User: The target is E2 family protein E from Pseudomonadota: MLPSHDIEYLNAKAPGHQVTTEGGVICVLVPSYPLPKGFDRGASDLLIRLAPGYPDVPPDMWWFDPPVCRTDGVVIPATEAREGHLGRQWQRWSRHFTAGQWRSGIDSLQSYFALIRNELLKAAPGGS

My starting design is a 78-residue minibinder: NNNFSVRLTADEVAASARELIEHDGTNGLVDYQDFYDFARFRLGLSPDDAERLARVAGITRDSRLSERKVARAFAFLQ

Backbone model:
């Protein structure tokens, strides 16, 4: 079960979001998640999967369908994996929190979306 | 820069404030959580430093922040 503040955030900021369960994992789907400039498409469906220990167990991956790739063809690190979830095939992005970066009881899906956005900005051509 | 681990130039302060307002603003304003998460995940501050930045800038949980107020807060990172 998602914490109530995560449900409130998704209702307010993630139009068309869906929350389901697959294999004991909470799956949050955000259709047509908007992408910054520099990628081969303007949007992609975003999947976040949350382990049963969330929020004490931080998320460390997210998934896109269709795949998100740079316009200049340079490979984005740790995005080569493809995985089946919810009957679809997804591009996996893997990023690991450094020690102390994730604070259970403070950080949330809102926090994780902020991390995802930063990682997209860093991954774009000329990204910082 | 008040002993913060992140240092911004004046141009980076202005650009960061504009980015935050453009991405997360409603009627030109962001709330505390928008500011905090940007400091944490876009600027790379630790949780304690993001909280301290808000505190030294006079930003509370109830604050509504214009681009100008955000820039003044990020200026502590110069």
């Amino acid at each position: 079960m998602l914490p109530s503040h995560d449900i409130e955030y998704l209702n307010a900021k993630a139009p068309g979001h869906q929350v389901t369960t697959e294999g004991g994992v909470i799956c949050v789907l955000v259709p047509s998640y908007p992408l910054p400039k520099g990628f081969d498409r303007g949007a992609s469906d975003l999947l976040i999967r949350l382990a049963p220990g969330y929020p004490d167990v931080p998320p460390d991956m997210w998934w896109f369908d269709p795949p998100v790739c740079r316009t200049d063809g340079v490979v984005i690190p740790a995005t080569e994996a493809r995985e089946g979830h919810l009957g679809r095939q997804w591009q996996r992005w893997s990023r690991h929190f450094t020690a102390g970066q994730w604070r259970s009881g403070i950080d949330s899906l809102q926090s994780y979306f902020a991390l995802i956005r930063n990682e997209l900005l860093k991954a774009a051509p000329g990204g910082s | 820069n008040n002993n913060f681990s992140v240092r911004l130039t004046a141009d980076e302060v202005a650009a960061s404030a504009r980015e935050l307002i453009e991405h997360d603003g409603t009627n030109g304003l962001v709330d505390y959580q928008d500011f905090y998460d940007f400091a944490r995940f876009r600027l790379g501050l630790s949780p304690d430093d993001a909280e301290r930045l808000a505190r030294v800038a006079g930003i509370t949980r109830d604050s509504r922040l214009s681009e100008r107020k955000v820039a003044r807060a990020f200026a502590f990172l110069q």

How does it sit on the target?

Model: Every structure and binding outcome here is a computed prediction, not a measurement. The binder's second helix supplies most of the interface. Its Phe41 nestles among target Phe97, Gln101, Ser111, Ala114 and Leu115, Tyr36 rests against target Ile106, and Arg40 forms a salt bridge with target Asp107. From the flanking helices, His23 reaches target Arg117, while Pro47 and Asp48 meet target Arg103.

User: In which direction does Asn1Gln push binding?

Model: Predicted binding stays about where it is. Neither amide makes a lasting target contact from this end of the chain, so the starting design stays.

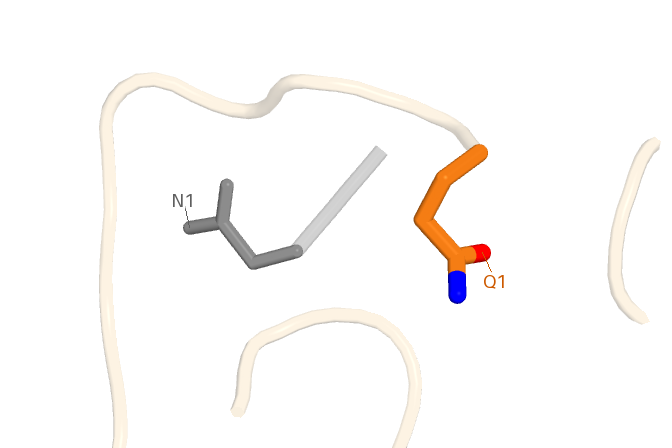
Asn1Gln has no target residue close enough to draw; close-ups show old side chains in gray, new ones in orange and target residues in blue. Throughout, dashed lines are the polar contacts of just the one model drawn; the text goes by what most predictions agree on, which may be fewer bonds.

User: Is Arg42His an improvement or a regression?

Model: A large predicted regression. In the second helix, Arg42 lies against target Leu121 and hydrogen-bonds to Asn118 and the Ser128 backbone. With histidine, the binder cannot be placed reliably, perhaps because the ring lacks arginine's reach and dependable charge.

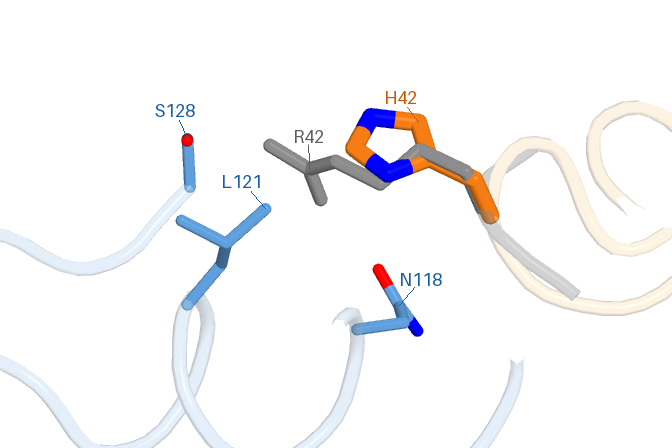
Arg42His is shown with target Asn118, Leu121 and Ser128.

User: Assess whether His23Asn damages binding.

Model: It does; modelled binding suffers. Asparagine still touches target Arg117 but loses histidine's hydrogen bond to it, possibly because it is shorter. Binder Arg42 also loses its bond to target Ser128.

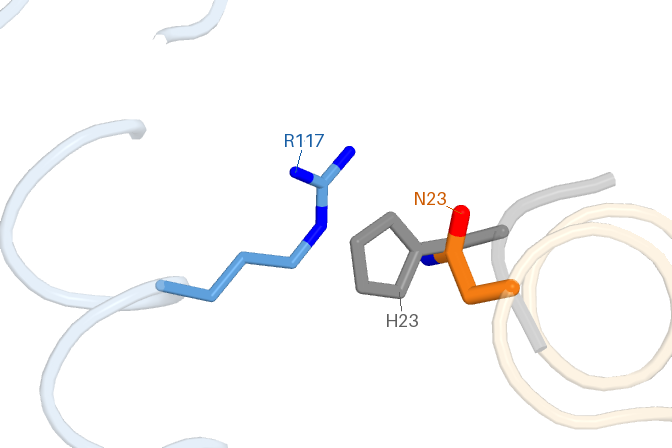
His23Asn is shown with target Arg117.

User: I need a binder at least as good as the best design so far. Does Phe41Ser clear that bar?

Model: No, it is predicted to fall far short, with no dependable placement. Small, polar serine probably cannot fill the largely hydrophobic space that the ring occupies among target Phe97, Ala114 and Leu115.

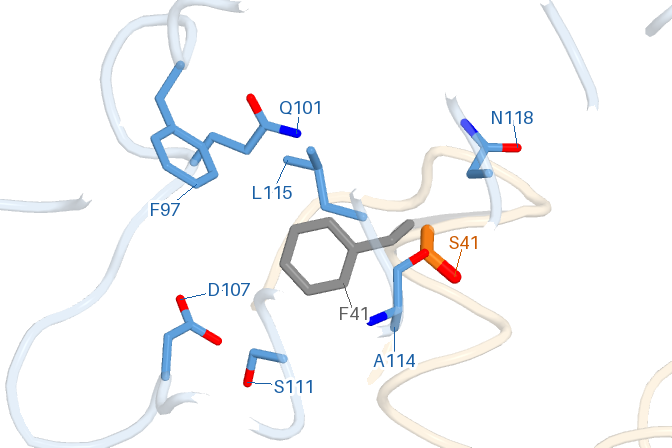
Phe41Ser is overlaid on the earlier pose near target Phe97, Ala114 and Leu115.

User: Does Pro47Arg + Asp62Lys compromise recognition of the target?

Model: No, predicted recognition improves, making this the best design so far. In the third helix, Arg47 keeps proline's contact with target Arg103, despite their like charges, and adds a hydrogen bond to the target's Gly100 backbone. Loop position 62 has no lasting contact before or after.

Elsewhere, binder Thr26, Asp31 and Gln33 gain hydrogen bonds to target Lys13, Gln110 and Ser111, respectively, while Arg42 lets go of target Asn118 and Asp48 loses its salt bridge. The substitutions arrive together, so neither gets sole credit, and both carry forward.

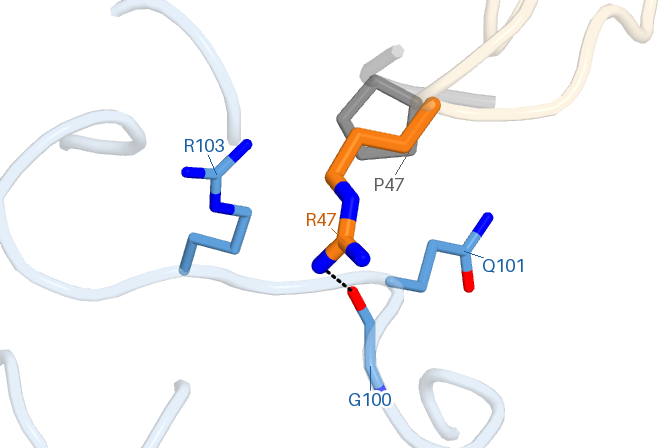
Pro47Arg is shown with target Gly100, Gln101 and Arg103.

User: Tell me if Gln33Tyr compromises binding.

Model: Yes, computed binding is badly compromised. Gln33, in the second helix, touches target Gln110 and hydrogen-bonds to Ser111. Tyrosine loses that bond and lies against target Tyr9, Ala12, Lys13 and Gln110, with the binder sitting differently. The ring may not fit the earlier arrangement.

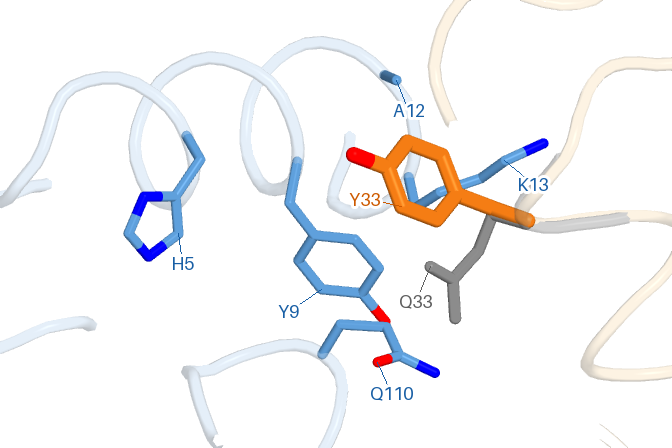
Gln33Tyr is shown near target Tyr9, Ala12, Lys13 and Gln110, with the old binder overlaid on the new pose.

User: Which way does Arg42Met push binding?

Model: Sharply downward in the prediction, leaving the binder's position uncertain. Arg42 touches target Leu121 and bonds to the Ser128 backbone. Methionine could supply hydrophobic contact, so this step and the histidine result suggest that a long side chain with a charged, hydrogen-bonding tip matters.

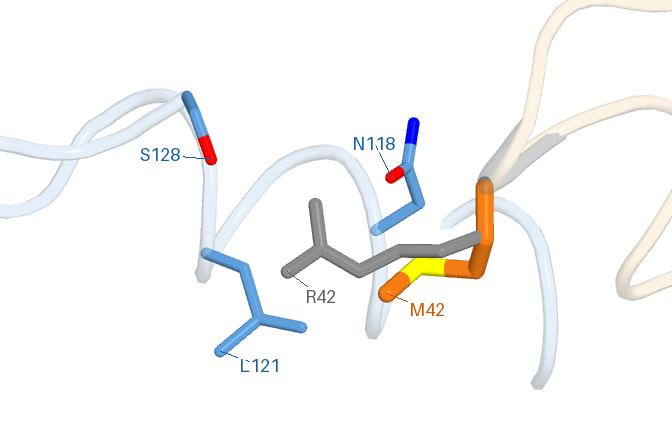
Arg42Met is overlaid on the earlier pose near target Asn118, Leu121 and Ser128.

User: Is Asp37Ser an improvement or a regression over the best design so far?

Model: A large modelled regression, without a reliable placement. Asp37, in the second helix, hydrogen-bonds to target Ser111 and fits against it and Ala114, though close to the negative Asp107. Serine removes that charge conflict but may be too short to preserve the contacts.

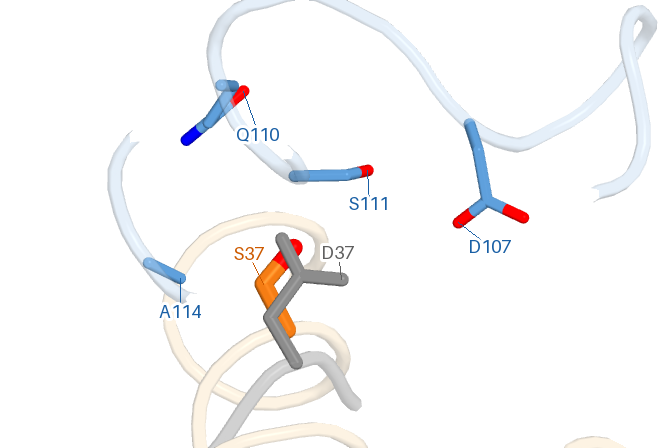
Asp37Ser is shown with target Asp107, Ser111 and Ala114.

User: Assess whether Glu19Lys damages binding.

Model: It does; predicted binding suffers greatly, and no trustworthy arrangement emerges. Glu19, in the first helix, only grazes target Leu121, so its contacts don't explain the loss.

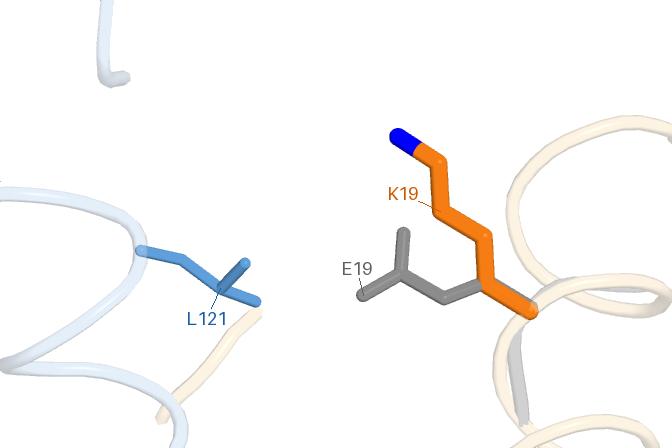
Glu19Lys is overlaid on the earlier pose near target Leu121.

User: Does Asp37Asn at least match the best design so far?

Model: Yes, it is predicted to surpass it, and it carries forward. Asparagine keeps the hydrogen bond to target Ser111 and the fit against Ser111 and Ala114, although binder Phe41 loses some contact with target Asn118. Unlike serine, it preserves aspartate's shape while shedding the charge, which probably relieves repulsion from target Asp107.

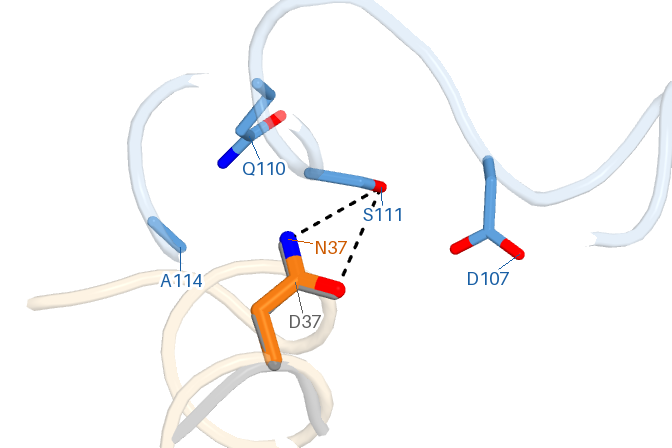
Asp37Asn is shown with target Asp107, Ser111 and Ala114.

User: Does Asp24Tyr compromise recognition?

Model: No, modelled recognition improves, and this becomes the best design so far. This first-helix position keeps its backbone hydrogen bond to target Lys13, while the ring adds contact with target Ala114 and Arg117, plausibly covering surface that aspartate leaves exposed. Binder Phe41 also settles back against target Asn118, and Glu51 gains a salt bridge with target Arg103.

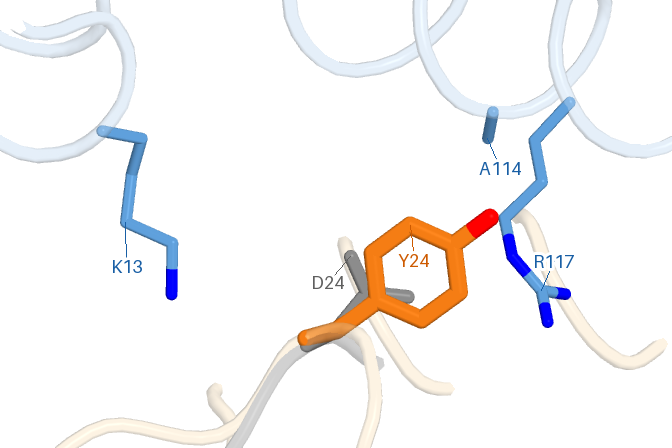
Asp24Tyr is shown with target Lys13, Ala114 and Arg117.

User: Tell me if Asp31His compromises binding.

Model: Yes, severely, according to the prediction. Asp31 hydrogen-bonds from a loop to target Gln110, whereas histidine finds no lasting partner. Binder Tyr24 also loses its hold on target Lys13, Ala114 and Arg117, suggesting that the disturbance spreads.

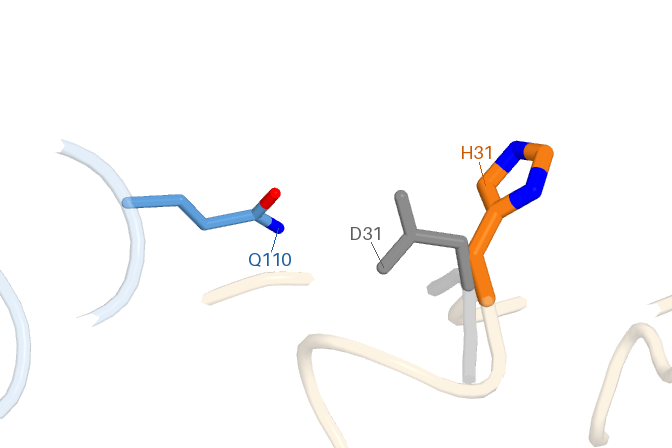
Asp31His is shown with target Gln110.

User: In which direction does Asp34Glu move binding?

Model: Steeply downward, as computed. Asp34, in the second helix, hydrogen-bonds to target Gln110, but glutamate only brushes it and Lys13. Among other shifts, binder Asp31 loses its own bond to Gln110. With charge unchanged, the extra length is the likely problem.

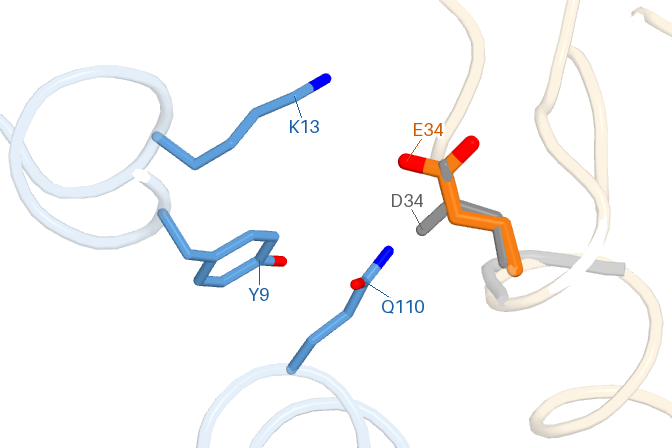
Asp34Glu is shown with target Tyr9, Lys13 and Gln110.

User: Is Glu19Pro + Tyr24Pro an improvement or a regression?

Model: A large predicted regression, with the binder's placement unresolved. In the best design so far, Glu19 forms a salt bridge with target Arg117, and Tyr24 engages target Lys13, Ala114 and Arg117. The prolines remove both side chains and, lacking a backbone amide hydrogen, may disrupt the first helix. Their separate effects are unknown.

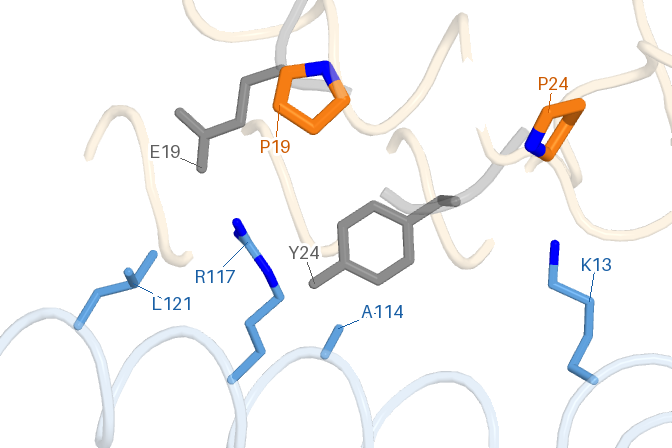
Glu19Pro + Tyr24Pro is overlaid on the earlier pose near target Lys13, Ala114, Arg117 and Leu121.

User: Assess whether Gly25Asp damages binding.

Model: It does; expected binding drops heavily. This loop position goes from grazing target Lys13 to bonding with it through the binder backbone, but the salt bridges from Glu19 to target Arg117 and Glu51 to target Arg103 disappear. Glycine may allow a loop shape that aspartate strains.

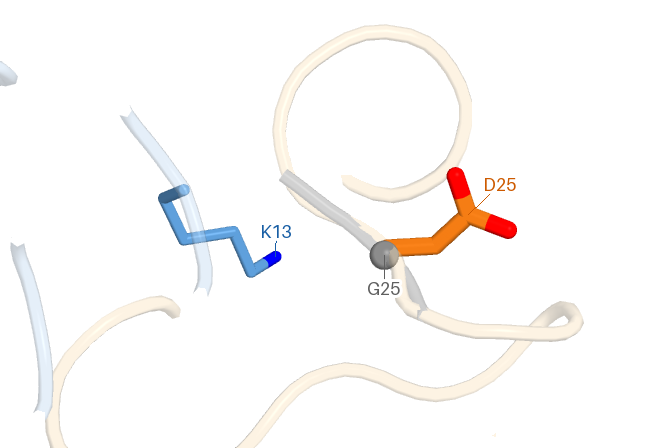
Gly25Asp is shown with target Lys13.

User: Is Asn37Ser + Arg40Val at least as good as the best design so far?

Model: No, it is predicted to fall well short. Serine only skims target Ser111 and Ala114, losing asparagine's hydrogen bond. Valine gives up arginine's salt bridge with target Asp107 and its bond to the Gln101 backbone. New first-helix contacts don't compensate, and the blame can't be divided between the substitutions.

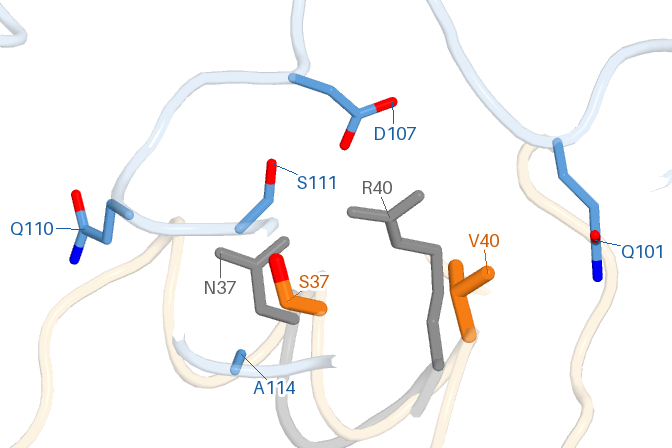
Asn37Ser + Arg40Val is shown with target Gln101, Asp107, Ser111 and Ala114.

User: Does His23Trp + Asp34Tyr compromise recognition?

Model: Yes, modelled recognition is severely compromised, with no convincing bound arrangement. His23 and Asp34 hydrogen-bond to target Arg117 and Gln110, respectively. Bulky aromatics may crowd those sites, though either substitution or both could be responsible.

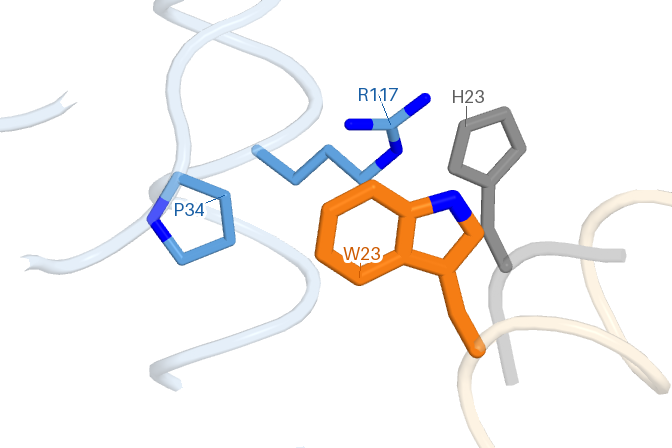
His23Trp is shown with target Pro34 and Arg117.

User: Which design is best overall?

Model: The one carrying Asp24Tyr + Asp37Asn + Pro47Arg + Asp62Lys, which is predicted to bind far better than the start and has a confidently modelled interface: NNNFSVRLTADEVAASARELIEHYGTNGLVDYQDFYNFARFRLGLSRDDAERLARVAGITRKSRLSERKVARAFAFLQ

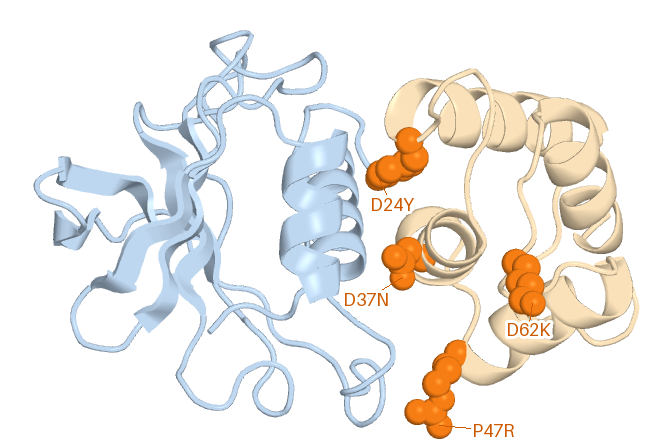
The final complex shows the target in pale blue and the binder in pale orange, with side chains that differ from the start as orange spheres.

User: What does this target want from a binder?

Model: The predictions favor a second helix with a large hydrophobic ring at 41 against target Phe97 and Leu115, a neutral amide at 37 for target Ser111, and arginine at 42 beside target Leu121. Arginine at 40 complements target Asp107, though no step isolates it. Around target Gln110, they favor the binder's polar Asp31, Gln33 and Asp34.

On the flanks, they favor binder Glu19, His23 and an aromatic Tyr24 around target Arg117, followed by glycine at 25. Arg47, which reaches the target's Gly100 backbone, is supported only together with Lys62.

They disfavor serine at 37 or 41, negative charge beside target Asp107, larger side chains around target Gln110, lysine at 19, and the pair of prolines in the first helix.